A nanobody against a RidA family protein

The starting design is a nanobody that sits mainly against two loops of its target, a RidA family protein from Paraburkholderia. The structures and every effect described here come from comparing computer models of the complex, and none has been measured.

Target sequence: MASITPAKANEFLTTPATDKRAYSLSVSTQGGKTVYLAGQLNIADLDNKPLPGDFDGQARAAFKRIQKTLEQSGGNLSDIVSMTVFITDVRYGEHFADIRREFFAPGKYPASALIAIRNLGIPGALIEIQATAVVGGK

Starting design: QWQLVESGGGLVQAGGSLRLSCTASGFTISIALMGWYRQTAGNEREWVAFISFNDQIAYADSVKGRFTISRDNAKNTVYLQMNSLKPEDTAVYYCAAFSPEDFSQPHWGQGTPVTVSS

Both chains are numbered sequentially, without an antibody scheme, and all replacements are in the nanobody. On the first target loop, Ile43 is surrounded by the binder's Leu33 (CDR1), Phe50 (CDR2), and Phe98 and Phe103 (CDR3). CDR2 also follows this loop through its polar stretch, Asp47 to Lys49, and on to Pro50 and Pro52. On the second target loop, Ile122 meets CDR3, while Pro123 rests against the binder's framework residues Tyr37 and Trp108. Each mutant is compared with the working design, the best one so far.

The first mutant, P100Y in CDR3, has lower predicted affinity. Pro100 lies against target Asn48 and makes a backbone hydrogen bond to target Arg65, whereas the tyrosine mutant cannot be placed reliably. The rigid proline may help shape CDR3, and it stays.

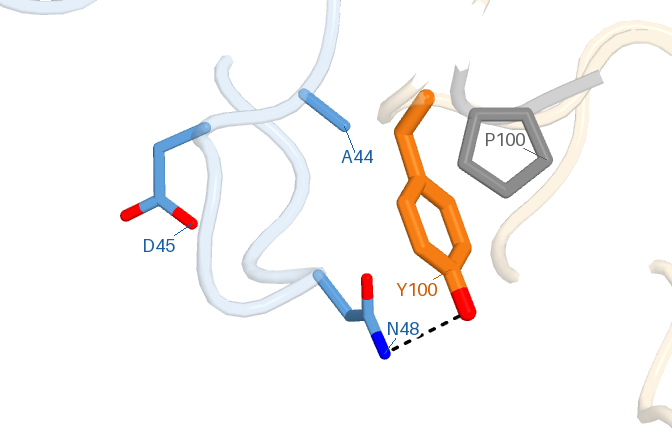
P100Y near target Ala44, Asp45 and Asn48, with the old side chain gray, the new one orange and target residues blue. The close-ups each come from a single predicted structure, whose polar contacts are dashed; the text goes by what most predictions agree on, which may be fewer bonds.

With F98I, also in CDR3, predicted affinity is much higher, and this becomes the working design. Isoleucine touches target Ile43 and Ile122, just as phenylalanine does. The gains appear elsewhere in the binder: Leu33 reaches target Pro50, Tyr37 meets target Ile122, and Ser52 hydrogen bonds to the backbone of target Asn48. In this sequence context, the smaller side chain may let the whole face settle more closely.

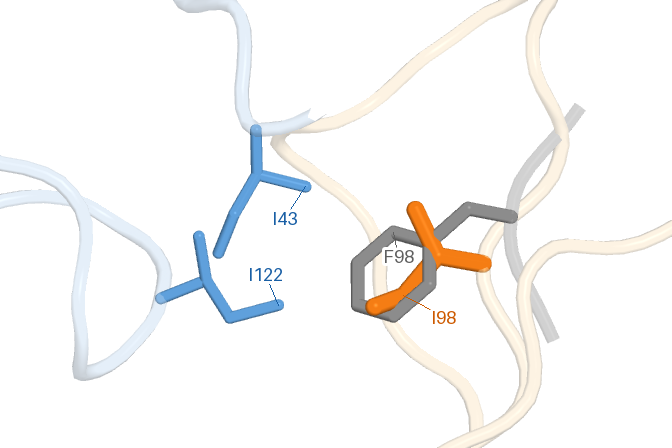
F98I beside target Ile43 and Ile122.

Pairing L33Y with Q56W gives much lower predicted affinity. In the working design, Leu33 covers target Ile43 and Pro50, while Gln56 in CDR2 hydrogen bonds to the backbone of target Asp47 and leans on target Lys49. Either large ring could crowd the loop, but the mutant's position is too uncertain to tell.

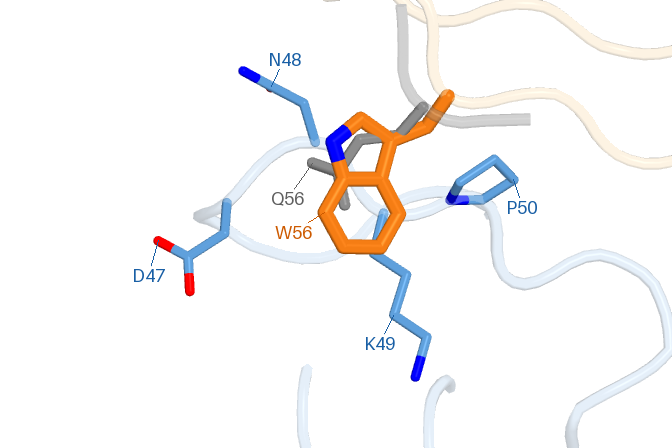
Q56W with target residues Asp47 to Pro50.

The combination of L33I, F50N and F53Y also lowers predicted affinity sharply, leaving no dependable model of the complex. Phe50 ordinarily spans target Ile43, Pro50 and Pro52, a nonpolar surface that a small, polar asparagine should cover poorly. Its effect cannot be separated from the altered branching at binder position 33 or the hydroxyl added to Phe53, which lies on target Asn48.

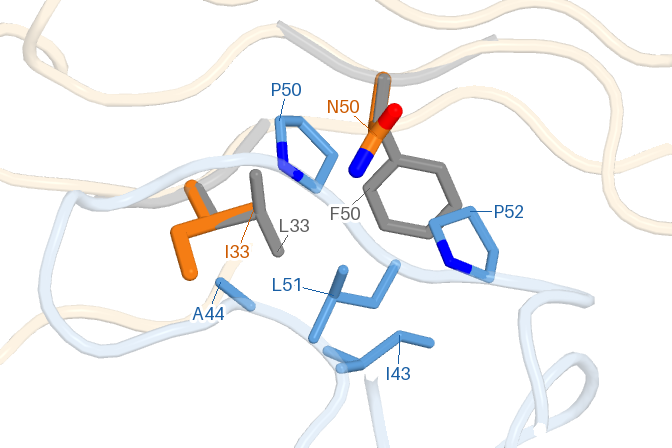
F50N and L33I, laid onto the earlier design's pose, near target Ile43, Pro50 and Pro52.

Next come Q56K, I98F and P100L together, and predicted affinity is much lower. They alter the binder's contact with target Asp47, its packing on target Ile43 and Ile122, and a proline that now only grazes target Arg65. The new contacts cannot be read with confidence. Losing proline may contribute, as P100Y suggests.

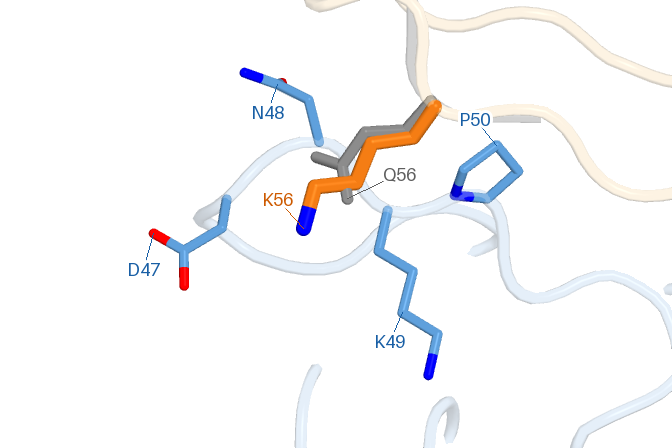
Q56K, laid onto the earlier design's pose, with target residues Asp47 to Pro50.

For I98F with F103L, predicted affinity again falls a long way. Phe103 lies across target Leu41, Asn42, Ile43 and Ala44 and reaches Arg65, a breadth that leucine may be unable to match. However, the mutant has no well-defined placement, and it also undoes the favorable F98I, so the cost of leucine itself is unknown.

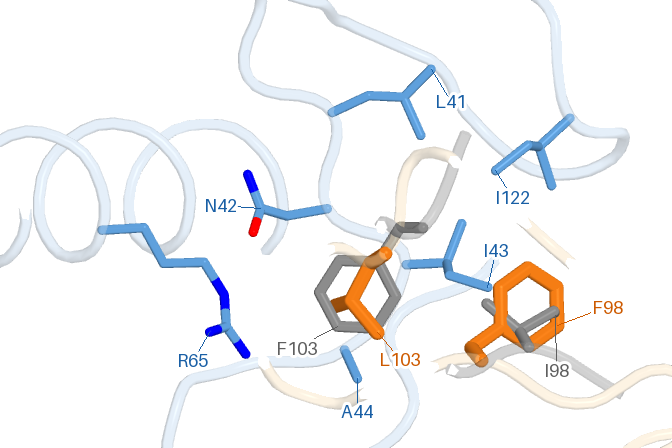
F103L and I98F with target Leu41 to Ala44, Arg65 and Ile122.

Q56T on its own makes predicted affinity much lower. Glutamine reaches the backbone of target Asp47 and lies along target Lys49, while with threonine the nanobody finds no convincing position. A short, branched side chain probably cannot span that distance.

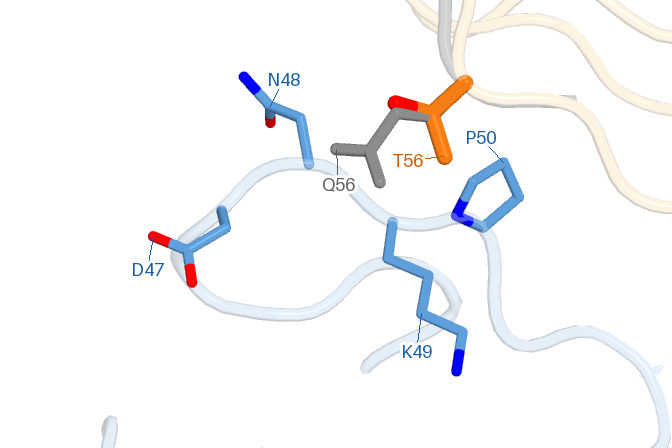
Q56T with target residues Asp47 to Pro50.

A mutant carrying Q56H, A58L and P106H has far lower predicted affinity. Besides changing the partner of target Asp47, it enlarges the CDR2 alanine that fits against target Pro50 and Pro52, and swaps the CDR3 proline on target Ile122 for a polar ring. Any of these could disturb the fit, and the modelled complex is too doubtful to distinguish them.

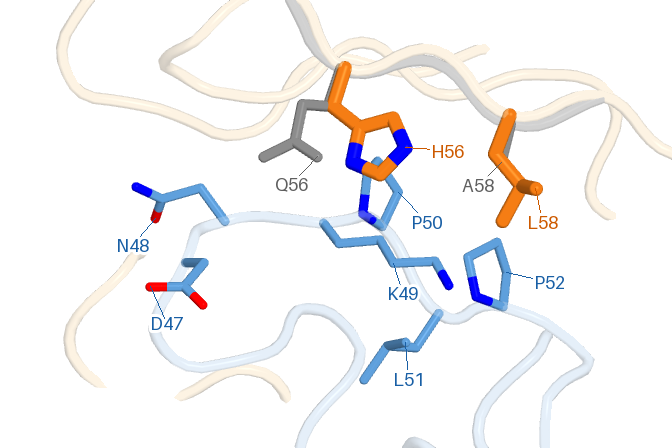
Q56H and A58L, laid onto the earlier design's pose, with target residues Asp47 to Pro52.

N54K and Q56K, both in CDR2, give higher predicted affinity and join Ile98 in the working design. Lys56 keeps the hydrogen bond to the backbone of target Asp47 and the contact with Lys49, and adds packing against target Asn48. Lys54, like the asparagine before it, only brushes the loop. Lysine's reach and positive charge plausibly suit the surroundings of an aspartate, though the two replacements share the credit.

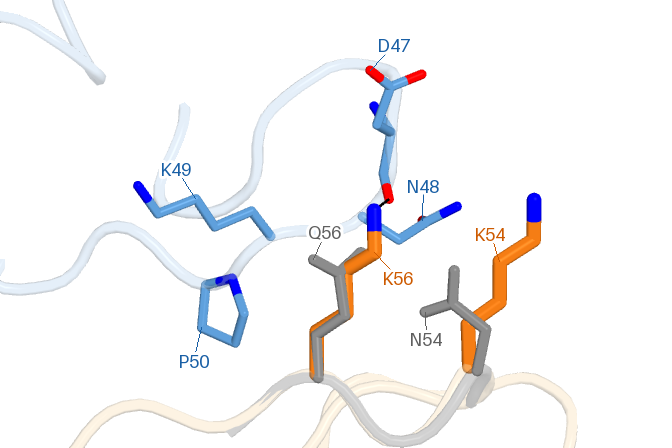
Q56K and N54K with target residues Asp47 to Pro50.

Predicted affinity is lower when K56Q is combined with I57Y. The restored glutamine touches only target Lys49, and binder Ser52 loses its hydrogen bond to target Asn48. Tyr57, like isoleucine, hardly reaches target Pro50. Binder Trp47 gains a contact with target Gly124, apparently too little to offset the looser hold of CDR2.

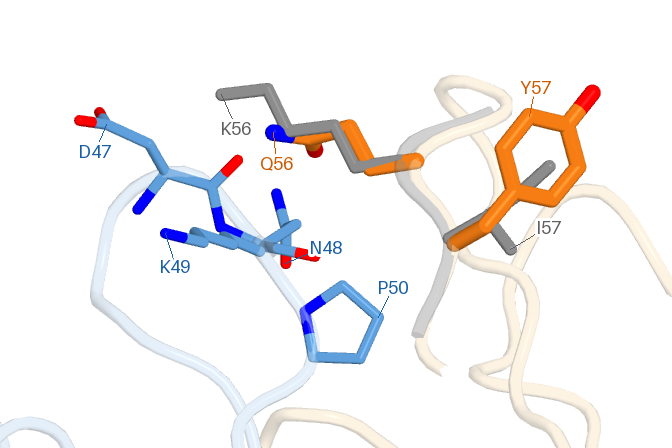
K56Q and I57Y with target residues Asp47 to Pro50.

S52I together with F103W brings a large drop in predicted affinity. Isoleucine lacks the hydroxyl that Ser52 can offer the backbone of target Asn48, and tryptophan needs more room than Phe103 along target Leu41 to Ala44. Both are plausible costs, but no trustworthy arrangement emerges to confirm either.

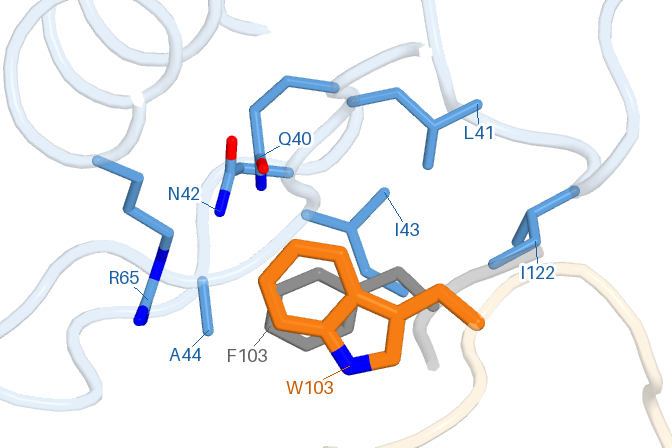
F103W with target Gln40 to Ala44, Arg65 and Ile122.

With S52H and I98L, predicted affinity is likewise much lower, and the binding geometry is unresolved. Histidine puts a ring where serine fits closely against target Asn48, and leucine reshapes the contact with target Ile43 and Ile122. Either could be responsible.

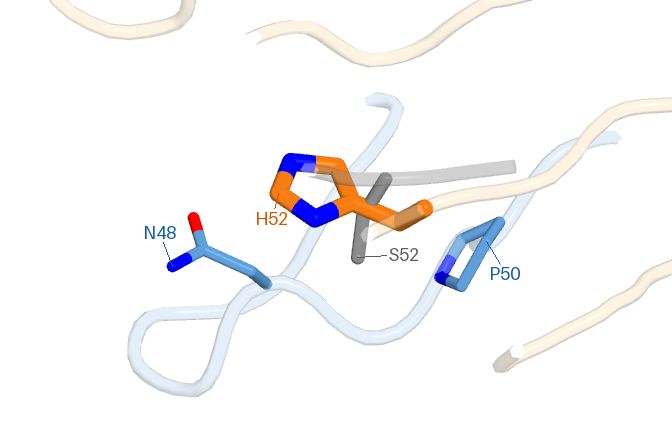
S52H beside target Asn48 and Pro50.

The pair S52M and P106I lowers predicted affinity. Met52 spreads over target Ala44, Asn48 and Pro50 but gives up serine's hydrogen bond. Ile106 only skims target Gly121 to Pro123, where proline sits firmly on Ile122. The wider contact of methionine seems not to repay these losses.

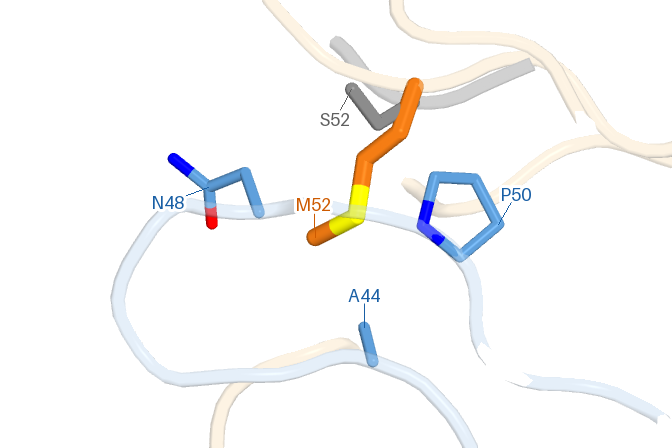
S52M beside target Ala44, Asn48 and Pro50.

F53S, I57T and I98F together yield higher predicted affinity, and all three enter the working design. Ser53 hydrogen bonds to target Asn48, where phenylalanine simply rests against it, so the target's amide gains a polar partner. Thr57 remains at the fringe of target Pro50, and Phe98 touches target Ile43 and Ile122 as isoleucine does. The new hydrogen bond may explain the gain, but it is not tested alone. Isoleucine at binder position 98, so helpful earlier, is evidently not essential in this context.

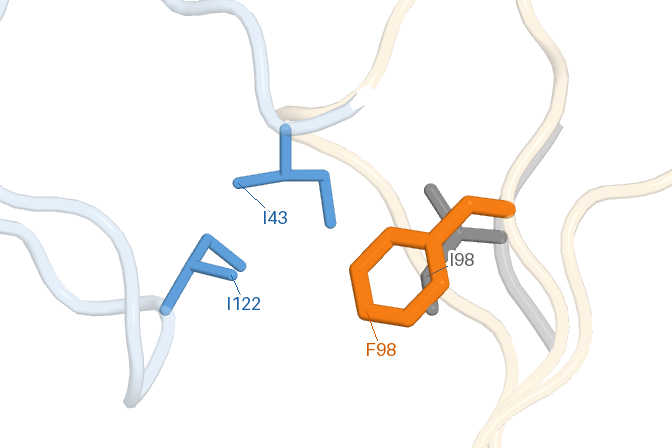
I98F beside target Ile43 and Ile122.

The single replacement K56W leaves predicted affinity lower. In the working design, Lys56 now forms a salt bridge with target Asp47 as well as the hydrogen bond to its backbone. Tryptophan lies against target Asp47 and Lys49 but makes neither bond, and binder Lys54 loses its contact with target Asn48. Polar interactions appear to matter more here than bulk.

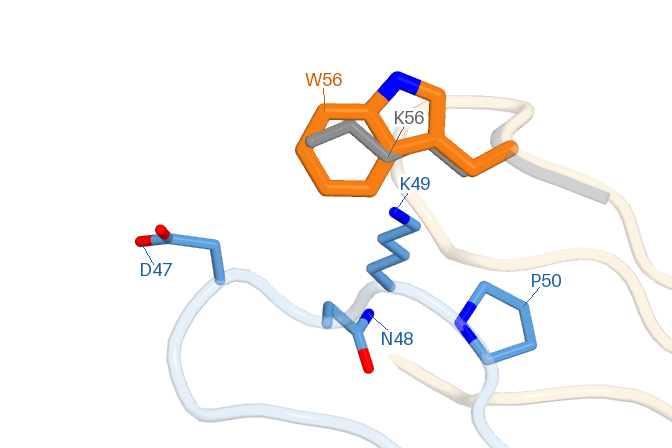
K56W with target residues Asp47 to Pro50.

When L33Y accompanies K54R, predicted affinity is much lower. Tyr33 leaves leucine's place on target Ile43 and Pro50 to touch Ala44 and hydrogen bond to Asn48. Arg54 bonds to target Asp47 and Asn48, and the binder's Ser52 and Ser53 add bonds to that asparagine too. Farther away, binder Tyr37 loses its hydrogen bond to target Pro123, and binder Ala58 parts from target Pro52. Extra hydrogen bonds at one edge seem a poor trade for the fit across the rest of the interface.

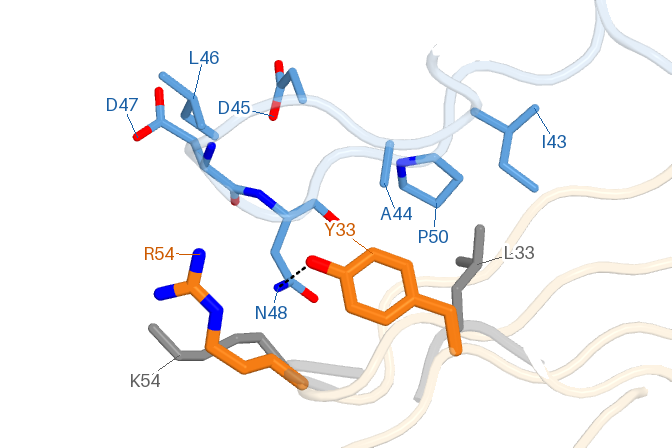
L33Y and K54R with target Ile43 to Asn48 and Pro50.

L33M with F50W results in lower predicted affinity. Both residues keep their former partners, with Met33 adding target Ala44 and Trp50 adding target Gly124, while binder Lys54 slips off target Asn48. These contacts do not clearly explain the decline.

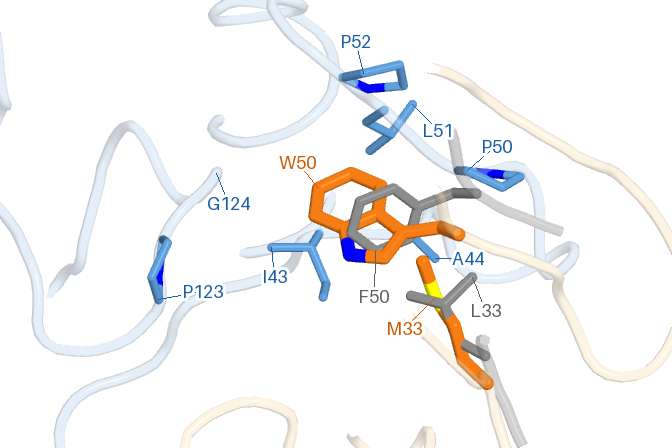
F50W and L33M with target residues including Ile43, Ala44, Pro50, Pro52 and Gly124.

F103Y and S104T in CDR3 leave predicted affinity about the same. Tyrosine covers target Leu41 to Ala44 as phenylalanine does, and Thr104 rests on target Leu41, whereas serine lightly touches target Ile122. Keeping a six-membered aromatic ring probably preserves the fit. Neither replacement is carried forward.

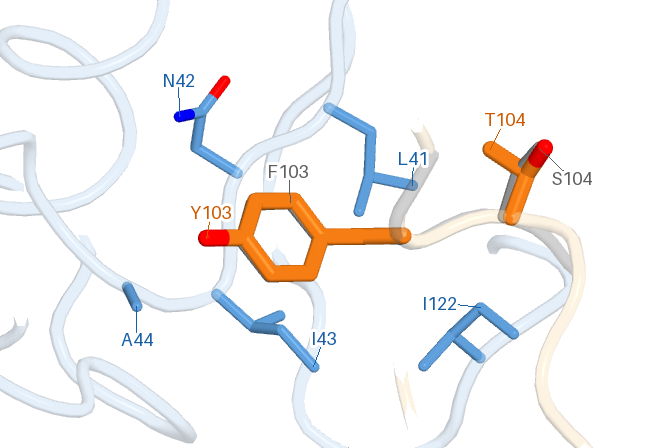
F103Y and S104T with target Leu41 to Ala44 and Ile122.

The best design overall is the one produced by F53S, I57T and I98F. It differs from the start only in CDR2, by F53S, N54K, Q56K and I57T, since position 98 has returned to phenylalanine. Its predicted affinity is much higher than that of the starting design, and its interface is modelled with moderate confidence.

Final design: QWQLVESGGGLVQAGGSLRLSCTASGFTISIALMGWYRQTAGNEREWVAFISSKDKTAYADSVKGRFTISRDNAKNTVYLQMNSLKPEDTAVYYCAAFSPEDFSQPHWGQGTPVTVSS

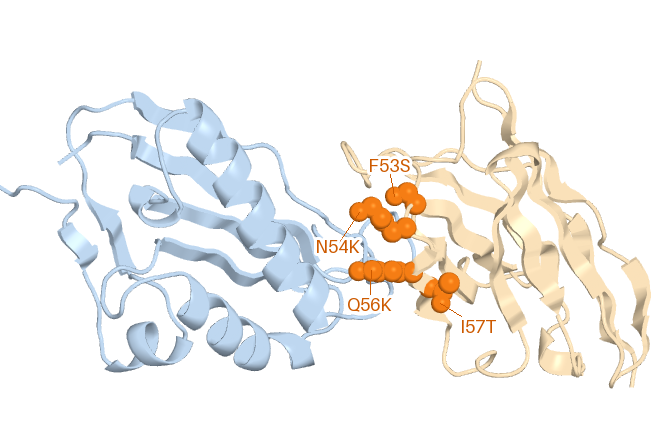
The final complex, with the target pale blue, the binder pale orange and side chains that differ from the start as orange spheres.

Against this target, the predictions favor a nonpolar center with a polar edge. At the center, the binder's Leu33, Phe50, Phe98 and Phe103 enclose target Ile43. Isoleucine can serve at position 98, depending on context, and tyrosine is tolerated at 103 alongside Thr104. Around them, binder Trp47 and Ala58 meet target Pro52, binder Pro106 meets target Ile122, and binder Tyr37 and Trp108 hold target Pro123, although the framework residues are never varied.

At the edge, target Asp47 and Asn48 are best served by small hydrogen-bonding serines at binder positions 52 and 53 and by lysines at 54 and 56. Single replacements argue against threonine or tryptophan at 56 and tyrosine at 100. Combined replacements suggest, less firmly, avoiding tyrosine at 33, bulky residues at 52 and departures from Phe50 or Pro106. The models favor keeping the nonpolar fit intact while matching the polar edge, and added contacts alone do not ensure higher predicted affinity.